Refining a minibinder against cytidine deaminase

The target is cytidine deaminase from Alteromonadales, and the starting design is a 68-residue minibinder that lays two helices against a mostly helical patch near the target's N-terminus. All structures and binding effects described here are computed, not measured.

Target sequence: MKENLQTALSCLPLSLQSHVHPIISKPDFKGVISAEDVDLLQLHSALETPELLFSLLPLAAAYSVAPISDFNVGAIARAGSGNLYFGANYEFTNQALFNSVHAEQAAINNVFSHHETEILDITITASPCGHCRQFMNELSCANELIVNLEASGSKPLSALLPDSFGPSDLGVTYPLLTAEAVSLTLNSDSASTVNEHNSTLTEMALQAANTSYAPYSHCHAGIALRTTSGTVITGRYIENAAFNPSLSPLQSVLINLNLAGFGLADIEAMILVEKAETKMSHAQATQVLVSEIGIVNYQYLLAN

Starting design: SRHEKRLKVLQTDYAAHTGYLPQLQEWVAENPGDKKLEGILAENEREIATLIRQIAETEKKVAESKGQ

Predicted complex (target, then binder):
């Protein structure tokens, strides 16, 4: 168990510590607490749902990567399934601050990565900024979404973002979590460059691109990476009606890598697949950050 | 029964606290003088003792409801 997680666990009530410990100690823990485990935690802690969520926030915040701000923020998204999804802020040294991922974005990315169709509430250590309020507003469930804040209590997202701009204003009927997959295939030039060692990784990146969310630009994109231990992590583009709040496929995959307990030094190979012939591209921004991180085994592929 | 359901809850809680004990013992050993960790270990040991008593009492009630 990482030292940050150990410290956060020791700050919980003992009745939670003993039941949470086996959950977060699993090698395949990815910041997800199952609905069944939530029921057990409530039973043995005697906490109601909001109090349980606030008690668990330090565990989510333990995943924070905040080298610039030194400000650790945790978030927990509670899905319609009853599963809990952790998120934490993630900042990049030597990059523009708008590349930073907020805890709410990370939690929603975790939900999306597990193919959930609904979020009931999001619990956060600090009040969401306008950027994150706009990101939450992309959700199909935005009109019913509750935001839980320890200091100010529970509020509907509509109280935090009145007179909002959203997917319907740009003609999107099935927004984030309910949008359908697309059916891209690698173009012939890209397919010819895939070596056999990376064929499965490439297929996972293509699947991530096909299940990405890009209703405004149509620039569907996904990343698959392989760790030095052989684990594969994927990430998917999450577009926003306001454009700037969008989460890049690289941001998505690095959040998922972090929640799986890996660091940047654990990355052995990475493949970006993106839809060709759109008006935008992830290629240059991805290359810049990949170079800064020092990922040598990186390939960019086009699909149609 | 009510008592059988309670017994299962207590047994699950007992397994969680006993399962956590080795990890707490290791952390205390690795962090000599950490009073917070020492306090958590001591509290966990007290909870285990309480659960042993509650399990025995509830087992007796289960046996009584079955005519044993």
């Amino acid at each position: 168990m990482k030292e940050n997680l150990q410290t956060a666990l020791s700050c919980l009530p003992l009745s939670l510590q003993s039941h949470v410990h086996p959950i977060i100690s699993k090698p395949d823990f990815k910041g997800v607490i199952s609905a069944e485990d939530v029921d057990l935690l409530q039973l043995h802690s005697a906490l109601e749902t909001p109090e349980l969520l606030f008690s668990l926030l330090p565990l989510a915040a333990a995943y924070s990567v905040a080298p610039i701000s030194d400000f650790n923020v945790g978030a927990i998204a509670r899905a319609g399934s009853g599963n809990l999804y952790f998120g934490a802020n993630y900042e990049f040294t030597n990059q523009a601050l708008f590349n930073s991922v907020h805890a709410e974005q990370a939690a929603i990315n975790n939900v999306f990565s597990h193919h959930e169709t609904e979020i009931l509430d999001i619990t956060i250590t600090a009040s969401p900024c306008g950027h994150c309020r706009q990101f939450m507003n992309e959700l199909s469930c935005a009109n019913e979404l509750i935001v839980n804040l320890e200091a100010s209590g529970s509020k509907p997202l509509s109280a935090l973002l009145p007179d909002s701009f959203g997917p319907s204003d740009l003609g999107v009927t099935y927004p984030l979590l309910t949008a359908e997959a697309v059916s891209l295939t690698l173009n012939s030039d890209s397919a010819s460059t895939v070596n056999e060692h990376n064929s499965t990784l490439t297929e996972m990146a293509l699947q991530a691109a096909n299940t990405s969310y890009a209703p405004y630009s149509h620039c569907h994109a996904g990343i698959a990476l392989r760790t030095t231990s052989g684990t594969v992590i994927t990430g998917r583009y999450i577009e926003n009606a306001a454009f700037n709040p969008s989460l890049s496929p690289l941001q998505s995959v690095l959040i998922n890598l972090n929640l799986a307990g890996f660091g940047l030094a654990d990355i052995e190979a990475m493949i970006l697949v993106e839809k060709a012939e759109t008006k935008m591209s992830h290629a240059q921004a991805t290359q810049v950050l990949v170079s800064e991180i020092g990922i040598v085994n990186y390939q960019y592929l086009l699909a149609n | 029964s009510r008592h059988e359901k309670r017994l299962k809850v207590l047994q699950t809680d007992y397994a969680a606290h006993t399962g956590y004990l080795p990890q707490l013992q290791e952390w205390v050993a690795e962090n000599p003088g950490d009073k917070k960790l020492e306090g958590i270990l001591a509290e966990n040991e007290r909870e285990i003792a309480t659960l042993i008593r509650q399990i025995a009492e509830t087992e007796k009630k289960v046996a009584e409801s079955k005519g044993q």

The binder's first helix makes most of the contacts. Its Val9, Thr12 and Asp13 meet target Leu43 and His44, and Asp13 also hydrogen-bonds to target His19. Binder Ala16, His17 and Tyr20 cover the middle of the site, around target Ser18, while Gln23 and Trp27 extend toward the start of the target chain. From the second helix, Ile40, Glu43 and Asn44 rest against target Ser10 and Leu14. Each candidate is built on the baseline, the best design so far, and compared with it.

Candidate 1. Three binder residues change: tyrosine 20 to tryptophan, asparagine 44 to histidine and glutamate 47 to isoleucine. Tyr20 lies against target Leu9, Leu14, Gln17, Ser18 and His21 and hydrogen-bonds to Gln17; Asn44 touches target Leu14, which Glu47 only grazes. I'd call this set a heavy loser for predicted binding. No reliable complex emerges. Tryptophan may be too bulky for the tyrosine's place, but the substitutions cannot be judged separately.

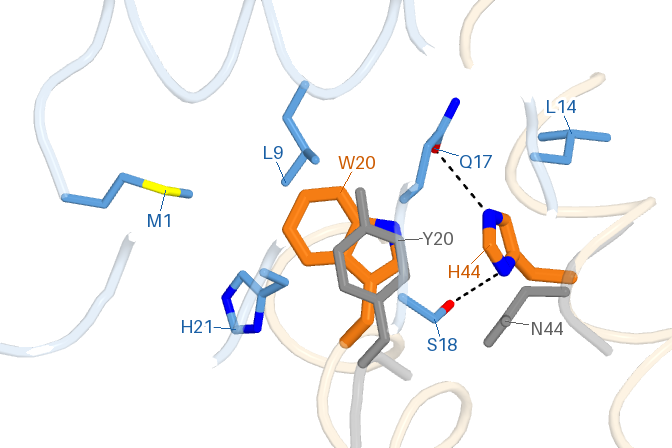
Tyrosine 20 to tryptophan and asparagine 44 to histidine near target Leu14, Gln17 and His21, with old side chains gray, new ones orange and target residues blue. The close-ups each come from a single predicted structure, whose polar contacts are dashed; the text goes by what most predictions agree on, which may be fewer bonds.

Candidate 2. The second helix takes leucine 37 to arginine, isoleucine 40 to asparagine and glutamate 43 to valine. Leu37 brushes target Ser10, Ile40 rests on it, and Glu43 meets target Leu14. Predicted affinity weakens sharply, and the binder finds no dependable placement. Losing hydrophobic side chains at 37 and 40 could loosen the packing between the binder's helices, though the change at 43 may matter as much.

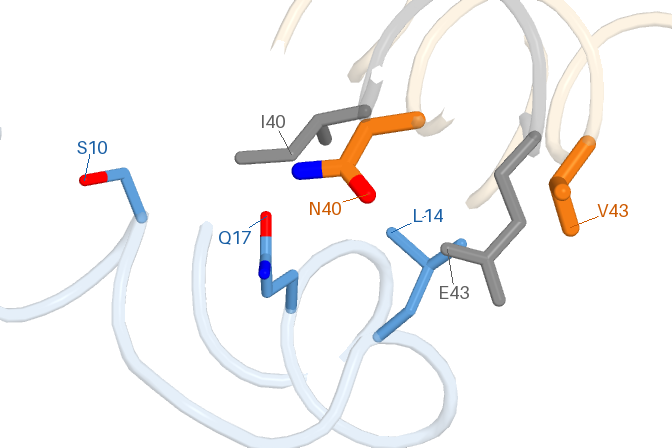
Isoleucine 40 to asparagine and glutamate 43 to valine, with target Ser10, Leu14 and Gln17.

Candidate 3. The substitutions are valine 9 to phenylalanine, glutamine 11 to glutamate and glutamine 54 to glutamate. Val9 touches target Leu43, while neither glutamine has a lasting target contact. This binder is expected to bind more avidly, and it becomes the baseline. Phe9 reaches target His44 as well as Leu43, and the glutamates stay off the interface. The ring's broader surface is a plausible cause, although an effect of the added charges cannot be excluded.

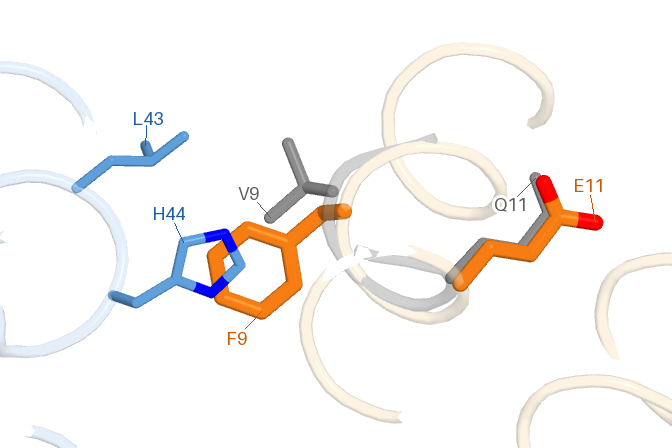
Valine 9 to phenylalanine and glutamine 11 to glutamate, with target Leu43 and His44.

Candidate 4. The binder's asparagine 44, which rests on target Leu14, changes to isoleucine. The prediction marks this variant as strongly affinity-lowering, with no trustworthy binding geometry. A hydrophobic partner for leucine sounds reasonable, so the contacts do not explain the loss. Perhaps the branched side chain fits poorly here.

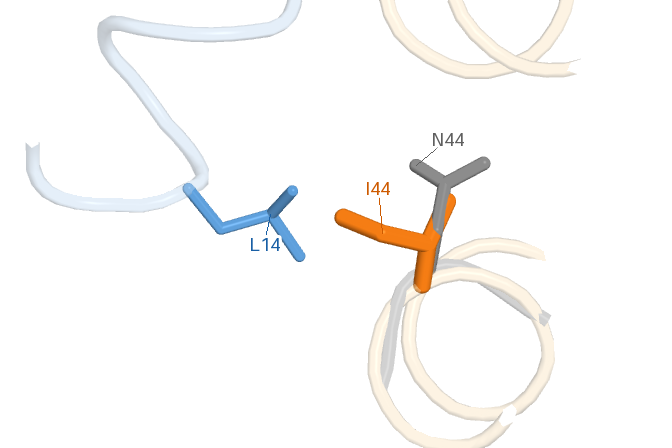
Asparagine 44 to isoleucine, overlaid on the baseline complex beside target Leu14.

Candidate 5. The change is alanine 16 to proline, where the first helix lies against target Ser18 and His19. The predicted hold is much looser. The binder shifts to another site, with Pro16 against target Phe98 and Asn99. Proline cannot donate a backbone hydrogen bond and probably distorts the helix at the center of the interface.

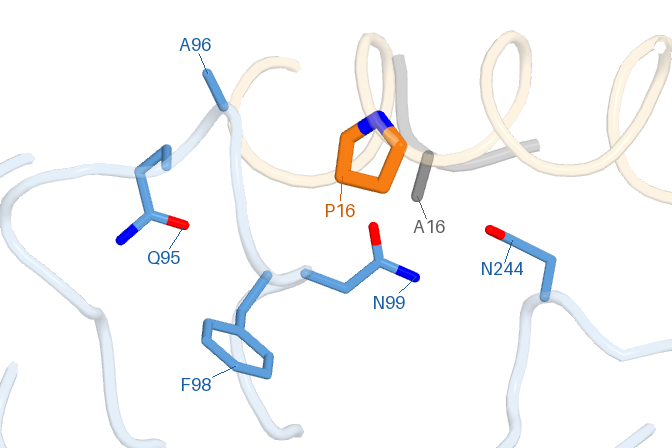
Alanine 16 to proline in an overlay of the two binders, with target Phe98, Asn99 and Asn244.

Candidate 6. The first helix takes phenylalanine 9 to tyrosine, aspartate 13 to histidine and tryptophan 27 to tyrosine. Phe9 covers target Leu43 and His44, Asp13 touches His44 and hydrogen-bonds to His19, and Trp27 meets target Met1, Gln6 and Leu9, hydrogen-bonding to Gln6. In this binder, the combination greatly reduces predicted binding, and no convincing complex forms. A carboxylate may suit the neighboring target histidines better than another histidine does, but both ends of the interface change at once.

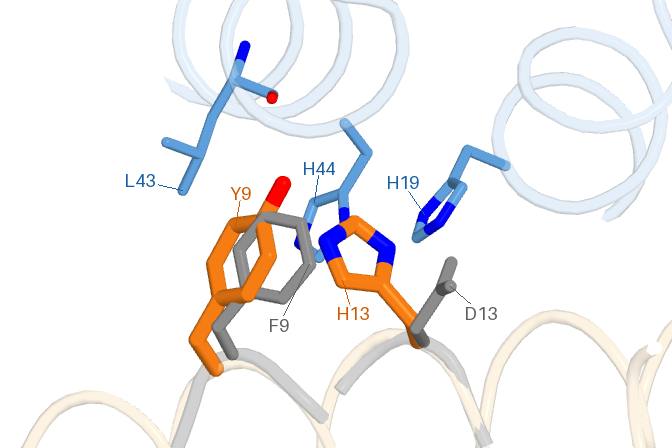
Phenylalanine 9 to tyrosine and aspartate 13 to histidine, overlaid on the baseline complex with target His19, Leu43 and His44.

Candidate 7. Here the substitutions are phenylalanine 9 to leucine, tyrosine 20 to phenylalanine and lysine 36 to arginine. Phe9 sits on target Leu43 and His44, Tyr20 fills the middle of the site, and Lys36 skims target Ser10 and Cys11. I'd call the set about neutral for predicted binding, so the baseline stays. Leu9 loses His44, and Phe20 keeps the tyrosine's packing without its hydrogen bond to Gln17. Arg36 hydrogen-bonds to Ser10, including its backbone. Binder Trp27 also gains Ser10, giving up Met1 and its bond to Gln6, while Ile40 leaves Ser10. Gains may offset losses, but the hydroxyl at 20 looks dispensable in this combination.

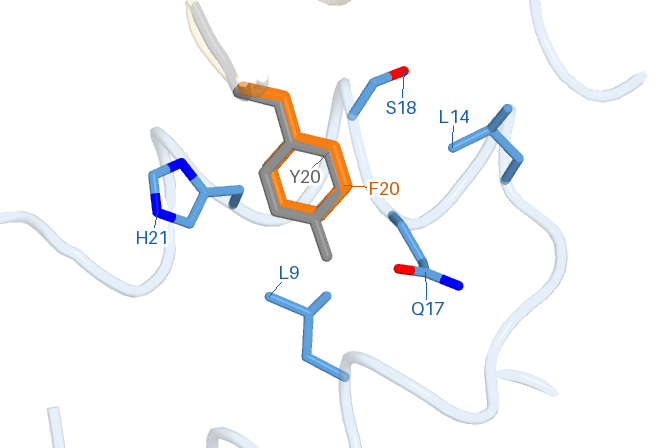
Tyrosine 20 to phenylalanine among target Leu9, Leu14, Gln17, Ser18 and His21.

Candidate 8. This variant combines histidine 17 to threonine, tryptophan 27 to leucine and, in the binder's loop, asparagine 31 to threonine. His17 lies on target Leu14 and Ser18, Trp27 covers target Met1, Gln6 and Leu9, and Asn31 grazes Gln6. Modelled affinity falls steeply. The binder docks differently, with Thr17 just reaching target Asn244 and neither Leu27 nor Thr31 in steady contact. Removing both rings probably costs too much packing surface, though their shares are unknown.

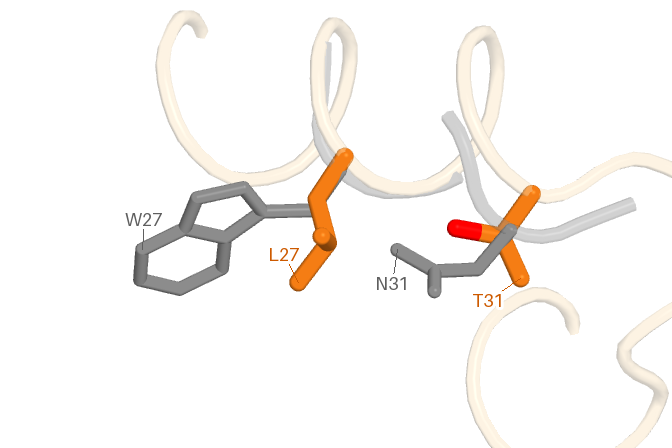
Tryptophan 27 to leucine and asparagine 31 to threonine in an overlay of the two binders, with no target residue near enough to draw.

Candidate 9. The binder's glutamate 43, in contact with target Leu14, changes to methionine. This design is expected to bind far less avidly than the baseline, and its placement is uncertain. The leucine contact does not account for this. The acidic group may matter in a way that direct contacts do not reveal.

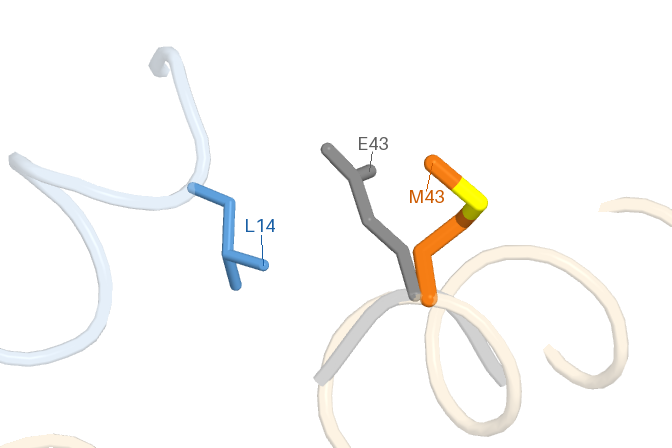
Glutamate 43 to methionine, overlaid on the baseline complex beside target Leu14.

Candidate 10. The substitution is alanine 16 to histidine, facing target Ser18 and His19. It is predicted to be severely affinity-lowering. The binder again relocates, with His16 touching target Asn99 and hydrogen-bonding to Asn244. Together with the proline result, this suggests that the close approach at position 16 needs a small, helix-friendly residue.

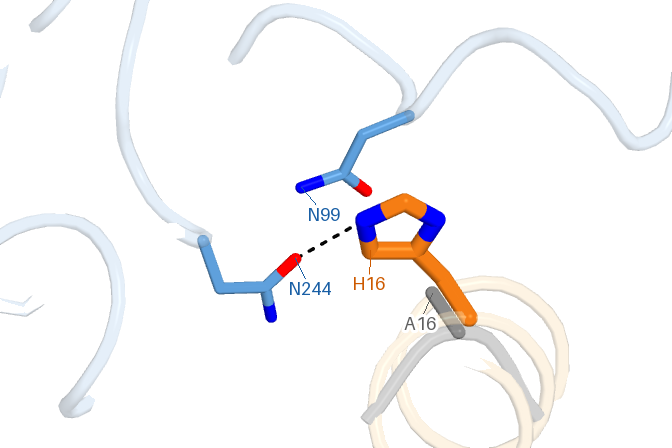
Alanine 16 to histidine in an overlay of the two binders, with target Asn99 and Asn244.

Candidate 11. The change is glutamine 23 to phenylalanine, at a first-helix position that touches target His21. The predicted hold is much tighter, and this becomes the baseline. Phe23 keeps His21 and adds target Met1 and Gln6. Binder Trp27 trades Met1, Leu9 and its hydrogen bond to Gln6 for contact with Ser10, while binder His17 gains a hydrogen bond to target Ser18. The flat, nonpolar ring likely fills the space between Met1 and His21 better than glutamine does.

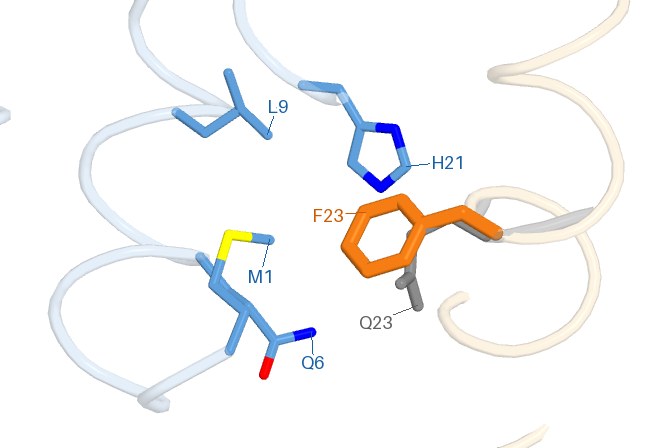
Glutamine 23 to phenylalanine, with target Met1, Gln6, Leu9 and His21.

Candidate 12. The first helix takes phenylalanine 9 to leucine, aspartate 13 to glutamate and tyrosine 20 to arginine. The old residues engage target Leu43 and His44, His19 and His44, and the patch around Leu9 and Leu14, respectively. Together the substitutions drastically reduce computed binding, leaving no credible complex. Since Leu9 is tolerated in the binder of candidate 7, suspicion falls on the charged arginine beside target leucines or the longer acid at 13.

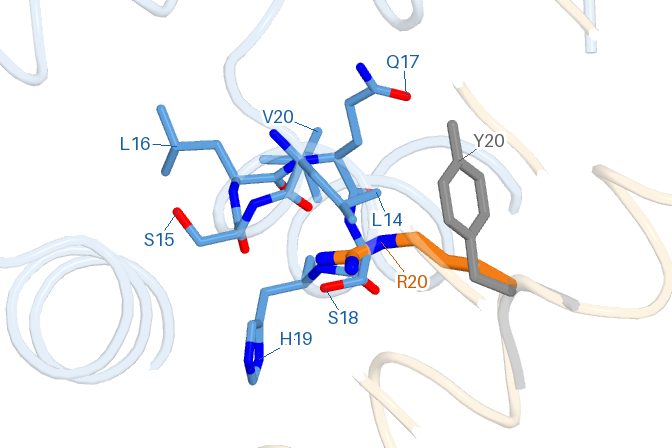
Tyrosine 20 to arginine, overlaid on the baseline complex with target Leu14, Gln17 and Ser18.

Candidate 13. The binder's isoleucine 40, resting on target Ser10, changes to leucine. I'd call this roughly neutral for predicted binding, and it is not kept. Leu40 retains Ser10 and also reaches target Gln17. Either hydrophobic shape seems to serve, and an extra contact need not bring a gain.

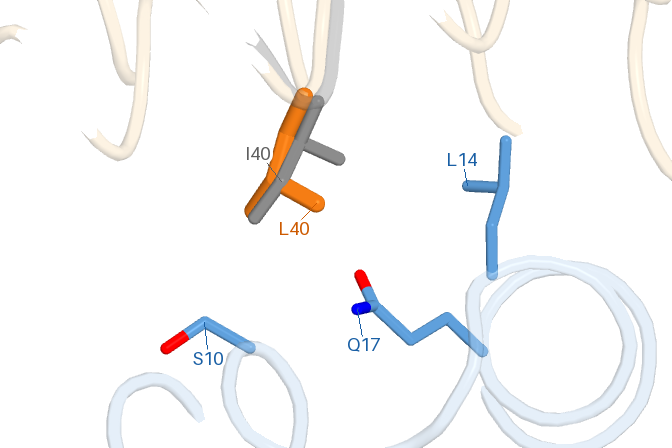
Isoleucine 40 to leucine, with target Ser10, Leu14 and Gln17.

Candidate 14. The substitution is leucine 37 to phenylalanine, where the second helix only brushes target Ser10. Predicted affinity stays about as it is, and so does the baseline. Phe37 settles against Ser10 and binder Lys36 hydrogen-bonds to it, but binder Trp27 loses its contact there. The contacts around this small serine appear simply to be redistributed.

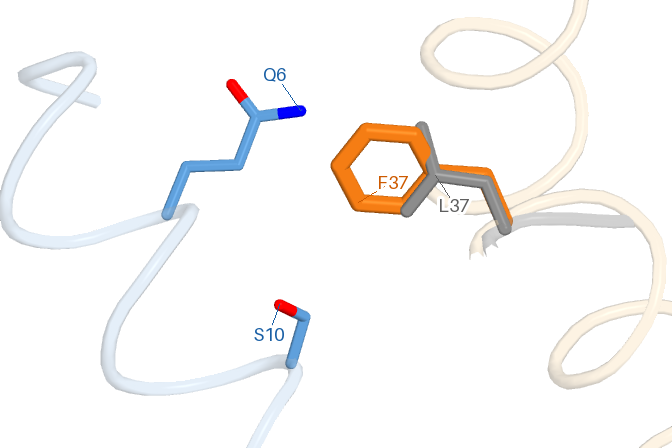
Leucine 37 to phenylalanine, with target Gln6 and Ser10.

Candidate 15. The binder's glutamate 43, next to target Leu14, changes to aspartate. By prediction, this design should bind about as avidly as the baseline, which is retained. The shorter Asp43 hardly reaches Leu14. Set beside the methionine result, this suggests that charge or polarity matters more here than touching the leucine.

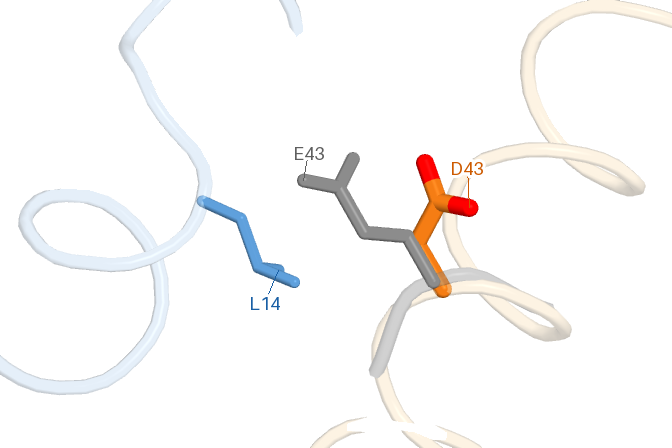
Glutamate 43 to aspartate, beside target Leu14.

Candidate 16. The substitutions are phenylalanine 23 to glutamine, glutamate 59 to arginine and alanine 63 to valine. Phe23 spans target Met1, Gln6 and His21, while the other two residues have no lasting target contact. The variant is computed to be strongly affinity-lowering. Gln23 touches only His21, binder Trp27 resumes its earlier contacts, and binder His17 loses its hydrogen bond to Ser18. This mirrors candidate 11, so the missing ring is the likely cause, although the distant substitutions are not tested alone.

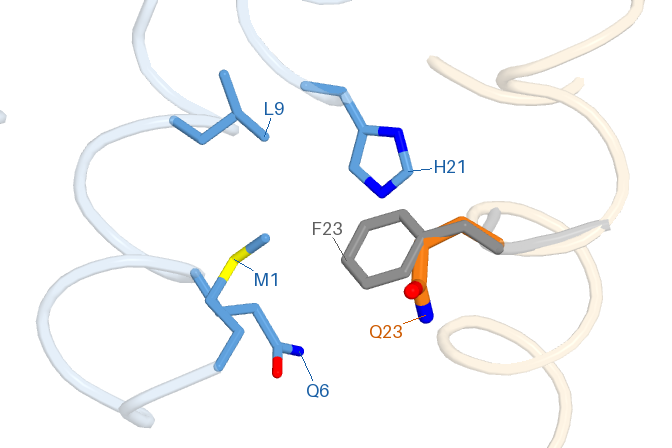
Phenylalanine 23 to glutamine, with target Met1, Gln6, Leu9 and His21.

The best design overall is candidate 11, which carries valine 9 to phenylalanine, glutamine 11 to glutamate, glutamine 23 to phenylalanine and glutamine 54 to glutamate. It is predicted to bind far better than the starting design, with a confidently modelled interface.

Final design: SRHEKRLKFLETDYAAHTGYLPFLQEWVAENPGDKKLEGILAENEREIATLIREIAETEKKVAESKGQ

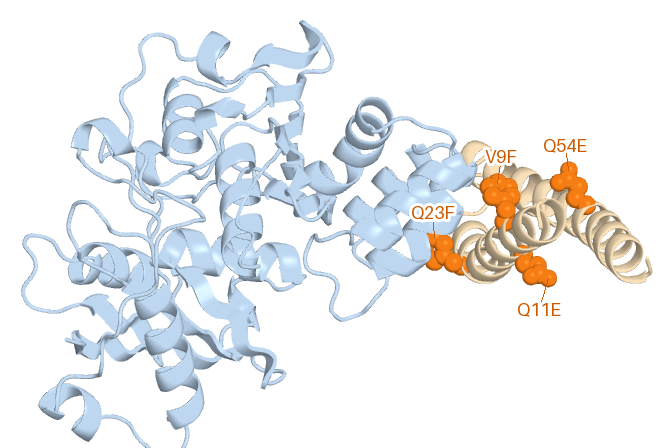
The final complex, with the target pale blue, the binder pale orange and the side chains that differ from the start as orange spheres.

For this target, the predictions favor an unbroken first helix lined with aromatic side chains. Phenylalanine at binder position 23, against target Met1, Gln6 and His21, has the clearest support. Position 20 appears to suit tyrosine or phenylalanine, and position 9 a sizeable hydrophobic residue over target Leu43. Position 16 favors alanine where the helix passes target Ser18 and His19. Asp13, His17 and Trp27 seem worth keeping, although they are only ever replaced alongside other residues.

On the second helix, the predictions accept leucine or phenylalanine at 37 and isoleucine or leucine at 40, and they favor an acid at 43 and asparagine at 44. They argue against proline or bulk at 16, and against methionine at 43 or isoleucine at 44, even though a target leucine lies close to both.